Matching a minibinder to a partly apolar, partly charged helical surface

A surface that mixes apolar and polar side chains asks two things of a binder: it must cover the apolar groups, and it must offer the polar ones either a partner or continued access to water. The target here, a four-helix bundle copper-binding protein from Bacteroidota, presents such a surface, with leucine, alanine and methionine lying among glutamine, glutamate and arginine.

The target sequence is: MKNQNHQALIQKLLNCALACENCAAQGFKEAHGAMMEKCIPMDIDCADICMLSARLLQRGSEISHEFLAICEKACRMCAEECGKHDHEHCKKCAQACKECADACHEHHGNVKID

The starting design, a minibinder of 93 residues, is: MYTKEEAIARLEEIFAILQSEDYTDEEFDALIAEVFDVVRAIADALKDPELLSPFGIKGLSGEEGVEEFRKKGEGEEVDLRYHIQQTINLLEQ

Predicted starting complex, target first:
Amino acid sequence: MKNQNHQALIQKLLNCALACENCAAQGFKEAHGAMMEKCIPMDIDCADICMLSARLLQRGSEISHEFLAICEKACRMCAEECGKHDHEHCKKCAQACKECADACHEHHGNVKID
Amino acid sequence: MYTKEEAIARLEEIFAILQSEDYTDEEFDALIAEVFDVVRAIADALKDPELLSPFGIKGLSGEEGVEEFRKKGEGEEVDLRYHIQQTINLLEQ
Repeated sequence: MKNQNHQALIQKLLNCALACENCAAQGFKEAHGAMMEKCIPMDIDCADICMLSARLLQRGSEISHEFLAICEKACRMCAEECGKHDHEHCKKCAQACKECADACHEHHGNVKID
Repeated sequence: MYTKEEAIARLEEIFAILQSEDYTDEEFDALIAEVFDVVRAIADALKDPELLSPFGIKGLSGEEGVEEFRKKGEGEEVDLRYHIQQTINLLEQ
């Protein structure tokens, strides 16, 4: 297993999870309006999925490759939804999710399953 | 007495050790315990209980923290790194 390649991706997953958790927490406190109601659940889902992806990669799990495809999708959906909002925590979350989704894509898109 | 800078420096050292994967299970437990003790000490020194939130509100000792961290069933090395980074981010704000 090439642990160094996974550590860079793991770091992006941790960054994304942190940004999503912060975005959900700030959104809950600051925006009780309907505009943030979609963002918060997606942030929570994305953070959970990113942390599970990081655990799977660290363990060298056989399912990591397929799960990263799900993680990419979740991160792209979260980035799109958060990107609709002009709050600083939403901008940071959208950027972190986009970077994470791109990294997930490169990892699972370049790995060939026999 | 911990300063903010001392706490960040030690947390960063622990983060690097975790990333290296060069430790036994006993050493991992010791690292967990030290993280809880460092966070508790700096939260008290700065009078800022918000710093405890990455590890729960209770302000657990290192010994209590090891037990709680392992019990959750998701107490993996990356989870500890996540909480360390969360704490460093709070300290740097």

All structures here are computed, and each effect on binding is a judgement drawn from how a structure prediction model rates the interface, with nothing measured. Every round alters the best design so far, called the incumbent, and is compared with it.

The starting binder meets the target mainly through its fifth helix. Its Val78 rests against target Ala54, Arg55 and Gln58, and its Tyr82 covers target Leu14, Ala17, Leu18 and Met51. Binder Glu76 and Asp79 form salt bridges with target Arg59 and Arg55, respectively, while binder Arg81 hydrogen-bonds to target Gln7. Both chains have a Glu21, and the binder's lies in a loop beside target Gln58.

The first round changes binder glutamate 77 to alanine and aspartate 79 to glutamate, and predicted affinity is essentially unchanged. Glu77 only grazes target Gln58, so alanine has little to lose. Glu79 keeps the salt bridge to target Arg55 and also lies against that side chain. Preserving the charge pair may explain why the combination is tolerated, but it is not adopted.

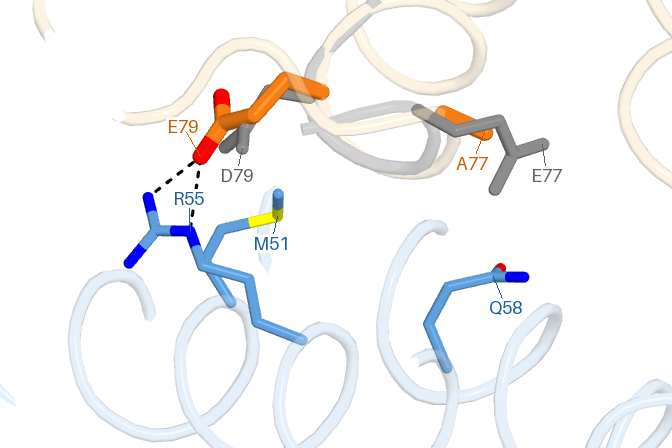
Binder glutamate 77 to alanine and aspartate 79 to glutamate near target Met51, Arg55 and Gln58, with old side chains gray, new ones orange and target residues blue. Dashes in these pictures mark polar contacts in a single prediction; some don't hold up in repeat predictions, and the text doesn't count them.

At the same positions, glutamate 77 to histidine and aspartate 79 to tyrosine bring a large predicted loss. The variant cannot be placed on the target with confidence, so its contacts are unknown. Tyrosine lacks the charge that pairs with target Arg55, a plausible cause, although the histidine may contribute.

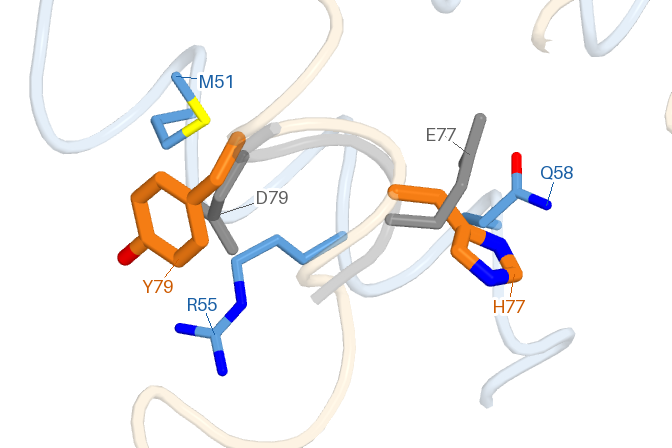
Binder glutamate 77 to histidine and aspartate 79 to tyrosine, with target Met51, Arg55 and Gln58.

Round three combines valine 78 to serine with arginine 81 to methionine, and predicted affinity decreases sharply. No reliable bound arrangement emerges. Serine offers less apolar surface than valine to target Ala54 and its neighbors, while methionine cannot reproduce arginine's hydrogen bond to target Gln7. Either deficit could matter.

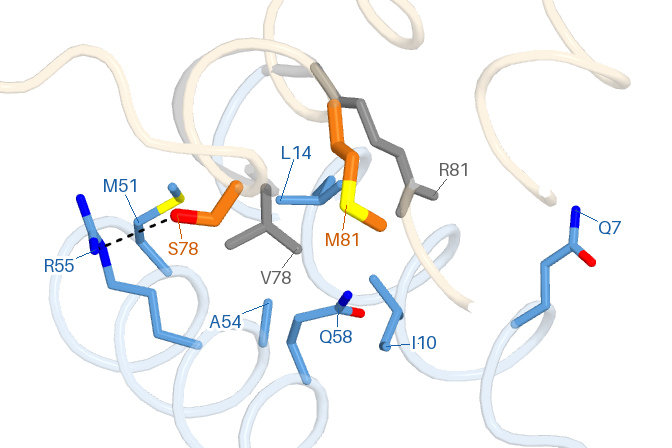
Binder valine 78 to serine and arginine 81 to methionine, with target residues including Gln7, Leu14, Ala54 and Arg55.

Substituting aspartate 79 to tryptophan alone decreases predicted affinity. The salt bridge with target Arg55 gives way to a glancing contact with target Met51. A new hydrogen bond from binder Gln86 to target Glu21 apparently does not make up for the missing charge pair.

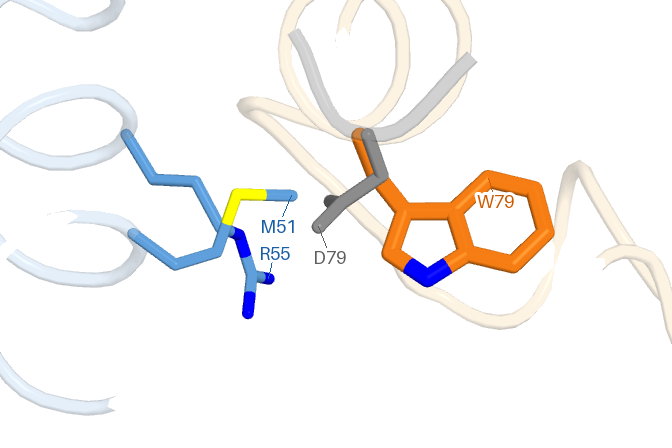
Binder aspartate 79 to tryptophan beside target Met51 and Arg55.

In round five, arginine 81 to serine gives a large predicted loss, and the position of the binder becomes uncertain. Arginine reaches target Gln7 with its polar tip while also lying against target Leu14. Serine is probably too short to do either job.

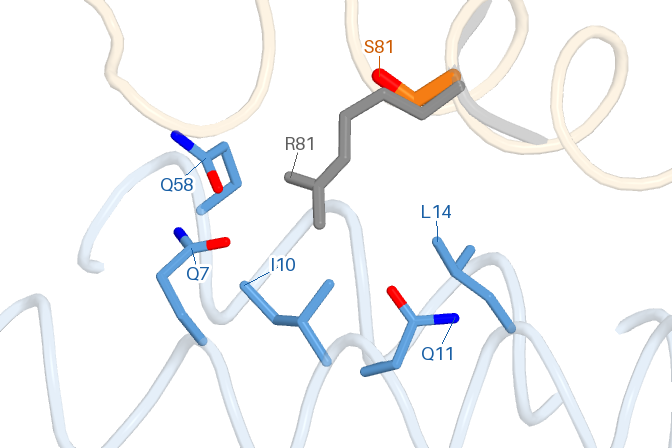
Binder arginine 81 to serine, overlaid on the incumbent's pose, near target Gln7, Ile10, Gln11 and Leu14.

Away from the fifth helix, binder glutamine 19 to leucine and glutamate 21 to asparagine together decrease predicted affinity greatly. In the incumbent, Gln19 of the first helix brushes target Gln7, and the loop glutamate hydrogen-bonds to target Gln58. The variant yields no trustworthy complex, and the loss cannot be assigned to either substitution.

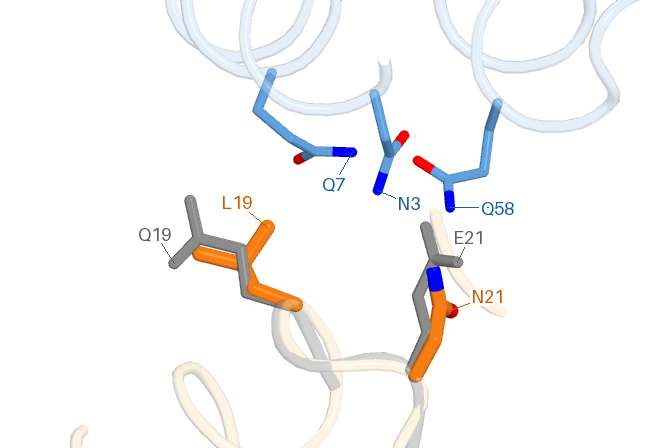
Binder glutamine 19 to leucine and glutamate 21 to asparagine, overlaid on the incumbent's pose, with target Asn3, Gln7 and Gln58.

Round seven changes two binder loop residues, glutamate 21 to arginine and glutamate 74 to tryptophan, and predicted affinity stays about level. Arg21 trades the hydrogen bond to target Gln58 for a faint contact, while position 74 goes from skimming target Arg55 to skimming Arg59. That hydrogen bond thus seems dispensable, at least in this pairing. The starting design remains the incumbent.

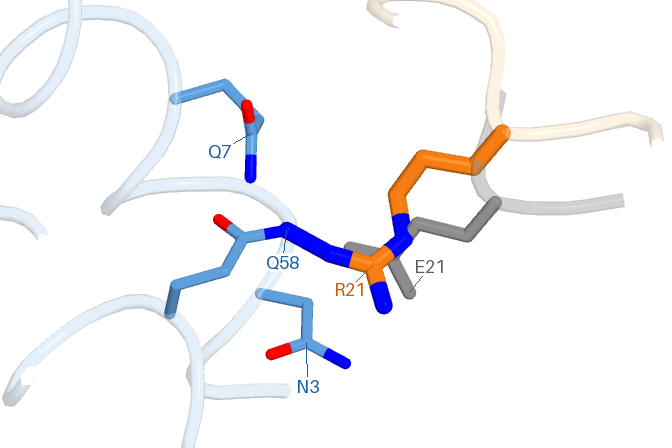
Binder glutamate 21 to arginine, with target Asn3, Gln7 and Gln58.

Next, glutamate 76 to phenylalanine produces a large predicted gain. Position 76 gives up its salt bridge to target Arg59 but stays against target Arg55. Binder Glu74 now contacts Arg59, with a backbone hydrogen bond between them, and binder Val78 also reaches target Ile10. Aromatic rings can lie favorably along arginine side chains, and this, together with the neighboring adjustments, may outweigh an exposed salt bridge. The Phe76 design becomes the incumbent.

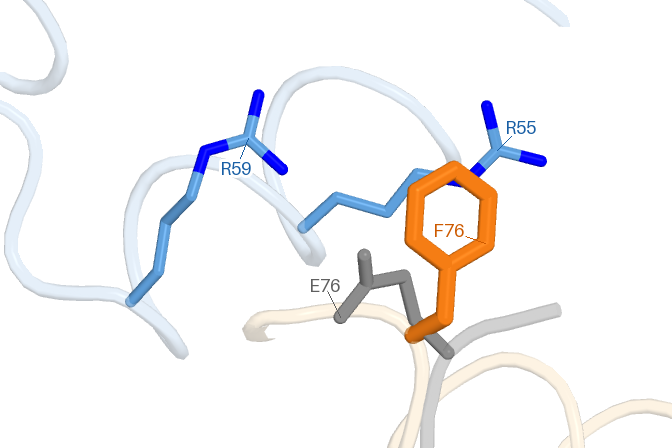
Binder glutamate 76 to phenylalanine beside target Arg55 and Arg59.

Round nine pairs binder glutamate 21 to asparagine with tyrosine 82 to phenylalanine, and predicted affinity increases. In the incumbent, Tyr82 hydrogen-bonds to target Glu21 and to the backbone of target Ala17 and Leu18. Phe82 loses these bonds but covers the same patch, which suggests that this largely apolar surface has little need of a hydroxyl. Asn21 still touches target Gln7 and bonds to Gln58, though the bond to Gln7 and a contact with target Lys2 disappear. Both substitutions are carried forward, with their shares unresolved.

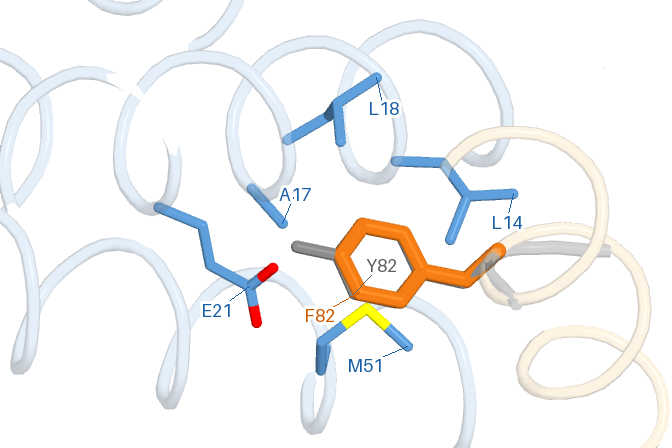
Binder tyrosine 82 to phenylalanine among target Leu14, Ala17, Leu18, Glu21 and Met51.

Glycine 75 to proline, together with phenylalanine 82 to tyrosine, causes a steep predicted loss. The restored hydroxyl bonds to target Glu21, and binder Gln85 and Gln86 gain contact with target Leu18. However, binder Asn21 leaves target Gln7, Val78 leaves target Ile10, and Glu74 loses its backbone bond to target Arg59. Proline, which makes no lasting contact, may restrict a loop that glycine leaves flexible, but its effect cannot be separated from the tyrosine's.

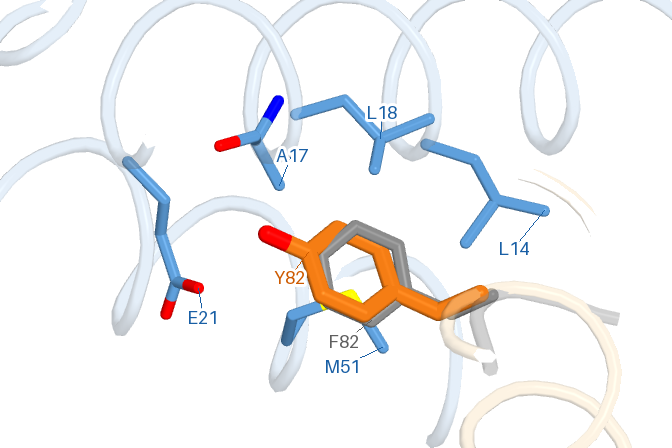
Binder phenylalanine 82 to tyrosine among target Leu14, Ala17, Leu18, Glu21 and Met51.

Round eleven repeats aspartate 79 to tryptophan on the present incumbent, and predicted affinity decreases heavily. This time there is no dependable model of the complex. Losses in two backgrounds support the inference that the salt bridge to target Arg55 is worth more than added bulk.

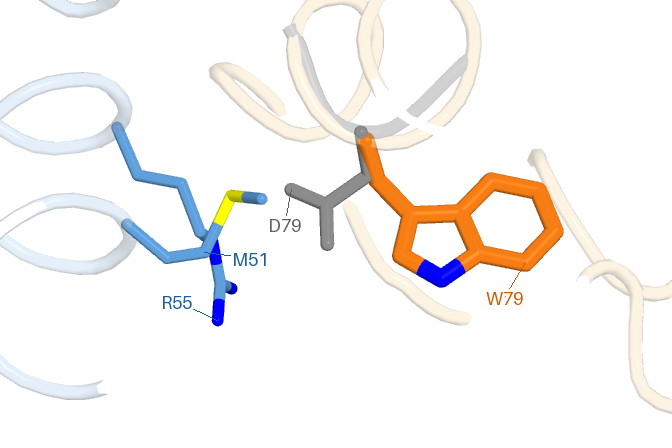
Binder aspartate 79 to tryptophan in round eleven, with target Met51 and Arg55.

With arginine 81 to valine and phenylalanine 82 to tryptophan, the predicted loss is large. Val81 still touches target Leu14 but cannot make the incumbent's hydrogen bonds to target Gln7 and Gln11. Trp82 covers the same residues as phenylalanine and adds a bond to the backbone of Leu14, while binder Asn21 shifts from target Gln7 and Gln58 to Gln4. The result agrees with the earlier cost of removing Arg81, although the larger ring may also displace the binder.

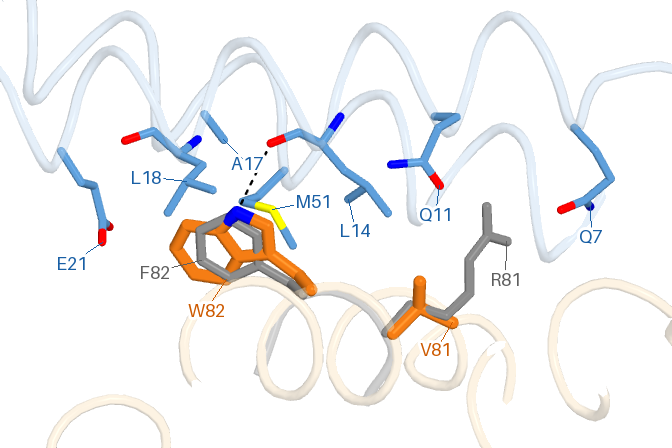
Binder arginine 81 to valine and phenylalanine 82 to tryptophan, with target residues including Gln7, Gln11, Leu14 and Leu18.

Round thirteen introduces valine 78 to methionine and phenylalanine 82 to lysine, and predicted affinity decreases sharply. The model finds no convincing placement. Methionine may be too long for the space valine fills, and lysine would bring a charge onto the mostly apolar patch around target Leu14 and Met51.

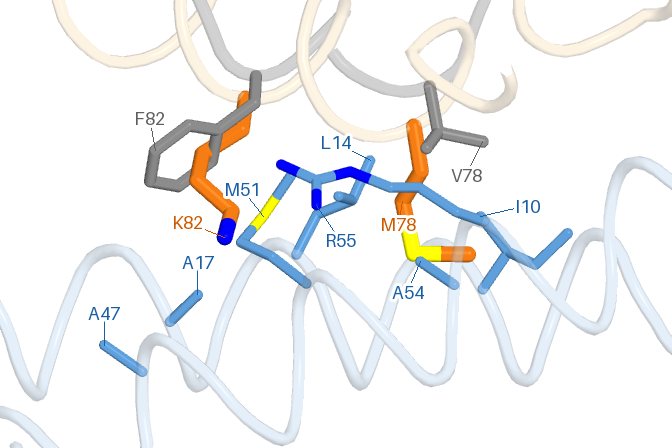
Binder valine 78 to methionine and phenylalanine 82 to lysine, overlaid on the incumbent's pose, near target Ile10, Leu14, Met51 and Ala54.

Two binder loop substitutions, tyrosine 23 to glutamine and isoleucine 57 to asparagine, yield a predicted gain. Tyr23 has only marginal contact with target Gln58, and neither Ile57 nor the new residues touch the target consistently. Binder Arg81 even loses its bond to target Gln11, so the contacts do not explain the gain. Both substitutions enter the incumbent.

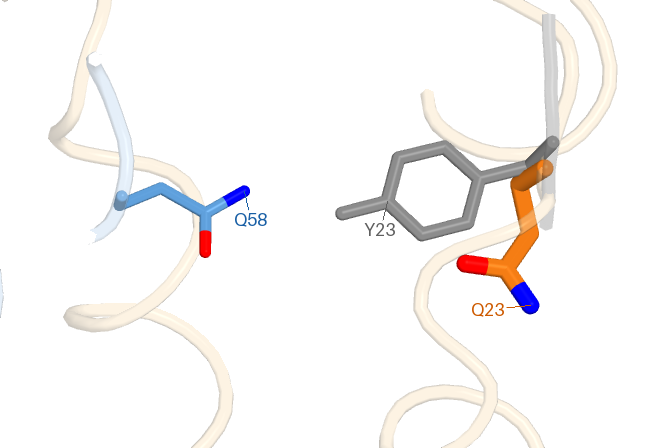
Binder tyrosine 23 to glutamine near target Gln58.

In round fifteen, phenylalanine 76 to aspartate and glutamine 85 to alanine decrease predicted affinity greatly. Despite its complementary charge, Asp76 hardly reaches target Arg55 or Arg59, and Ala85 cannot keep glutamine's hydrogen bonds to target Gln11 and Asn15. The backbone bond between binder Glu74 and Arg59 is among the other contacts lost. Round eight makes removal of the ring a likely contributor, though the alanine may add to the cost.

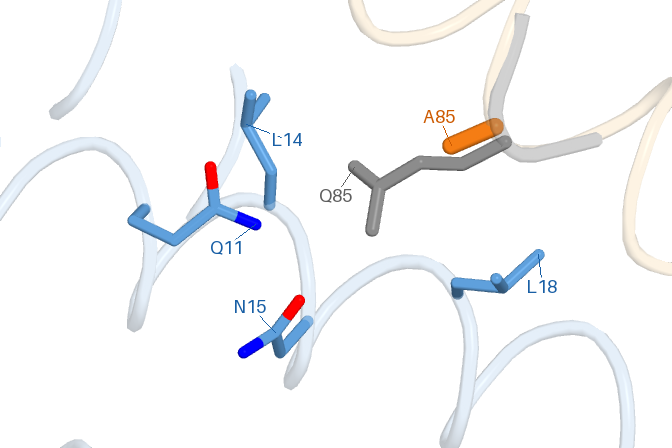
Binder glutamine 85 to alanine, with target Gln11, Leu14, Asn15 and Leu18.

Aspartate 79 to glutamate, now made alone, results in a predicted loss and is not kept. The salt bridge to target Arg55 persists, so the contacts offer no clear reason. Since the same substitution is tolerated alongside Ala77 in the first round, any cost of the longer, more flexible side chain appears to depend on its surroundings.

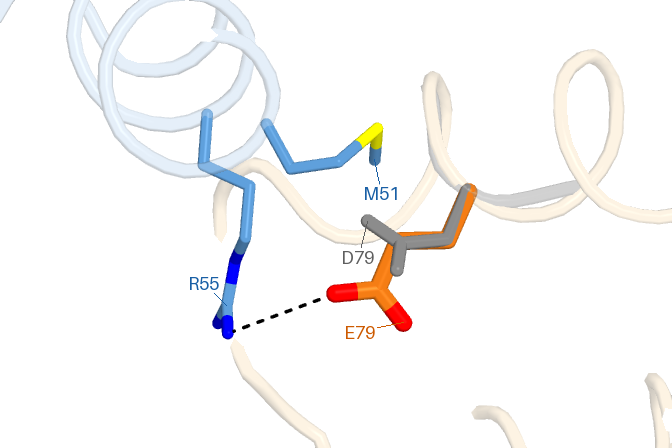
Binder aspartate 79 to glutamate beside target Met51 and Arg55.

The best design overall is the incumbent from round fourteen, which carries Asn21, Gln23, Asn57, Phe76 and Phe82. Its interface is modelled with confidence, and it shows a large predicted gain over the start.

Its sequence is: MYTKEEAIARLEEIFAILQSNDQTDEEFDALIAEVFDVVRAIADALKDPELLSPFGNKGLSGEEGVEEFRKKGEGFEVDLRFHIQQTINLLEQ

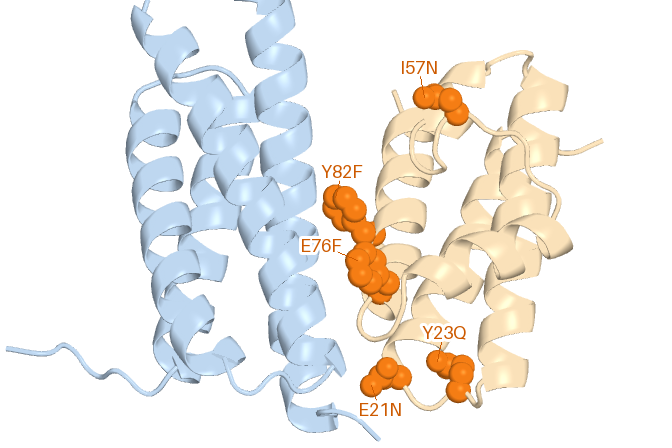
The whole final complex, with the target pale blue, the binder pale orange and side chains that differ from the start as orange spheres.

The predictions favor a binder helix that lays apolar side chains along this target. A compact valine at binder position 78 fits against target Ile10, Ala54, Arg55 and Gln58, and phenylalanine at 82 covers target Leu14, Ala17, Leu18 and Met51, although both preferences rest on paired substitutions. The clearest single gain comes from phenylalanine at 76, against target Arg55.

Around these residues, the predictions favor an acid at binder position 79, preferably aspartate, to pair with target Arg55, and arginine at 81 to reach target Gln7. Binder Asn21, Gln85, Gln86 and Asn89 supply further hydrogen bonds whose individual value is not established. The predictions argue against aromatic residues at 79 and short side chains at 81. More tentatively, because each comes with a second substitution, they disfavor proline at 75, aspartate at 76, serine or methionine at 78, and lysine or tryptophan at 82.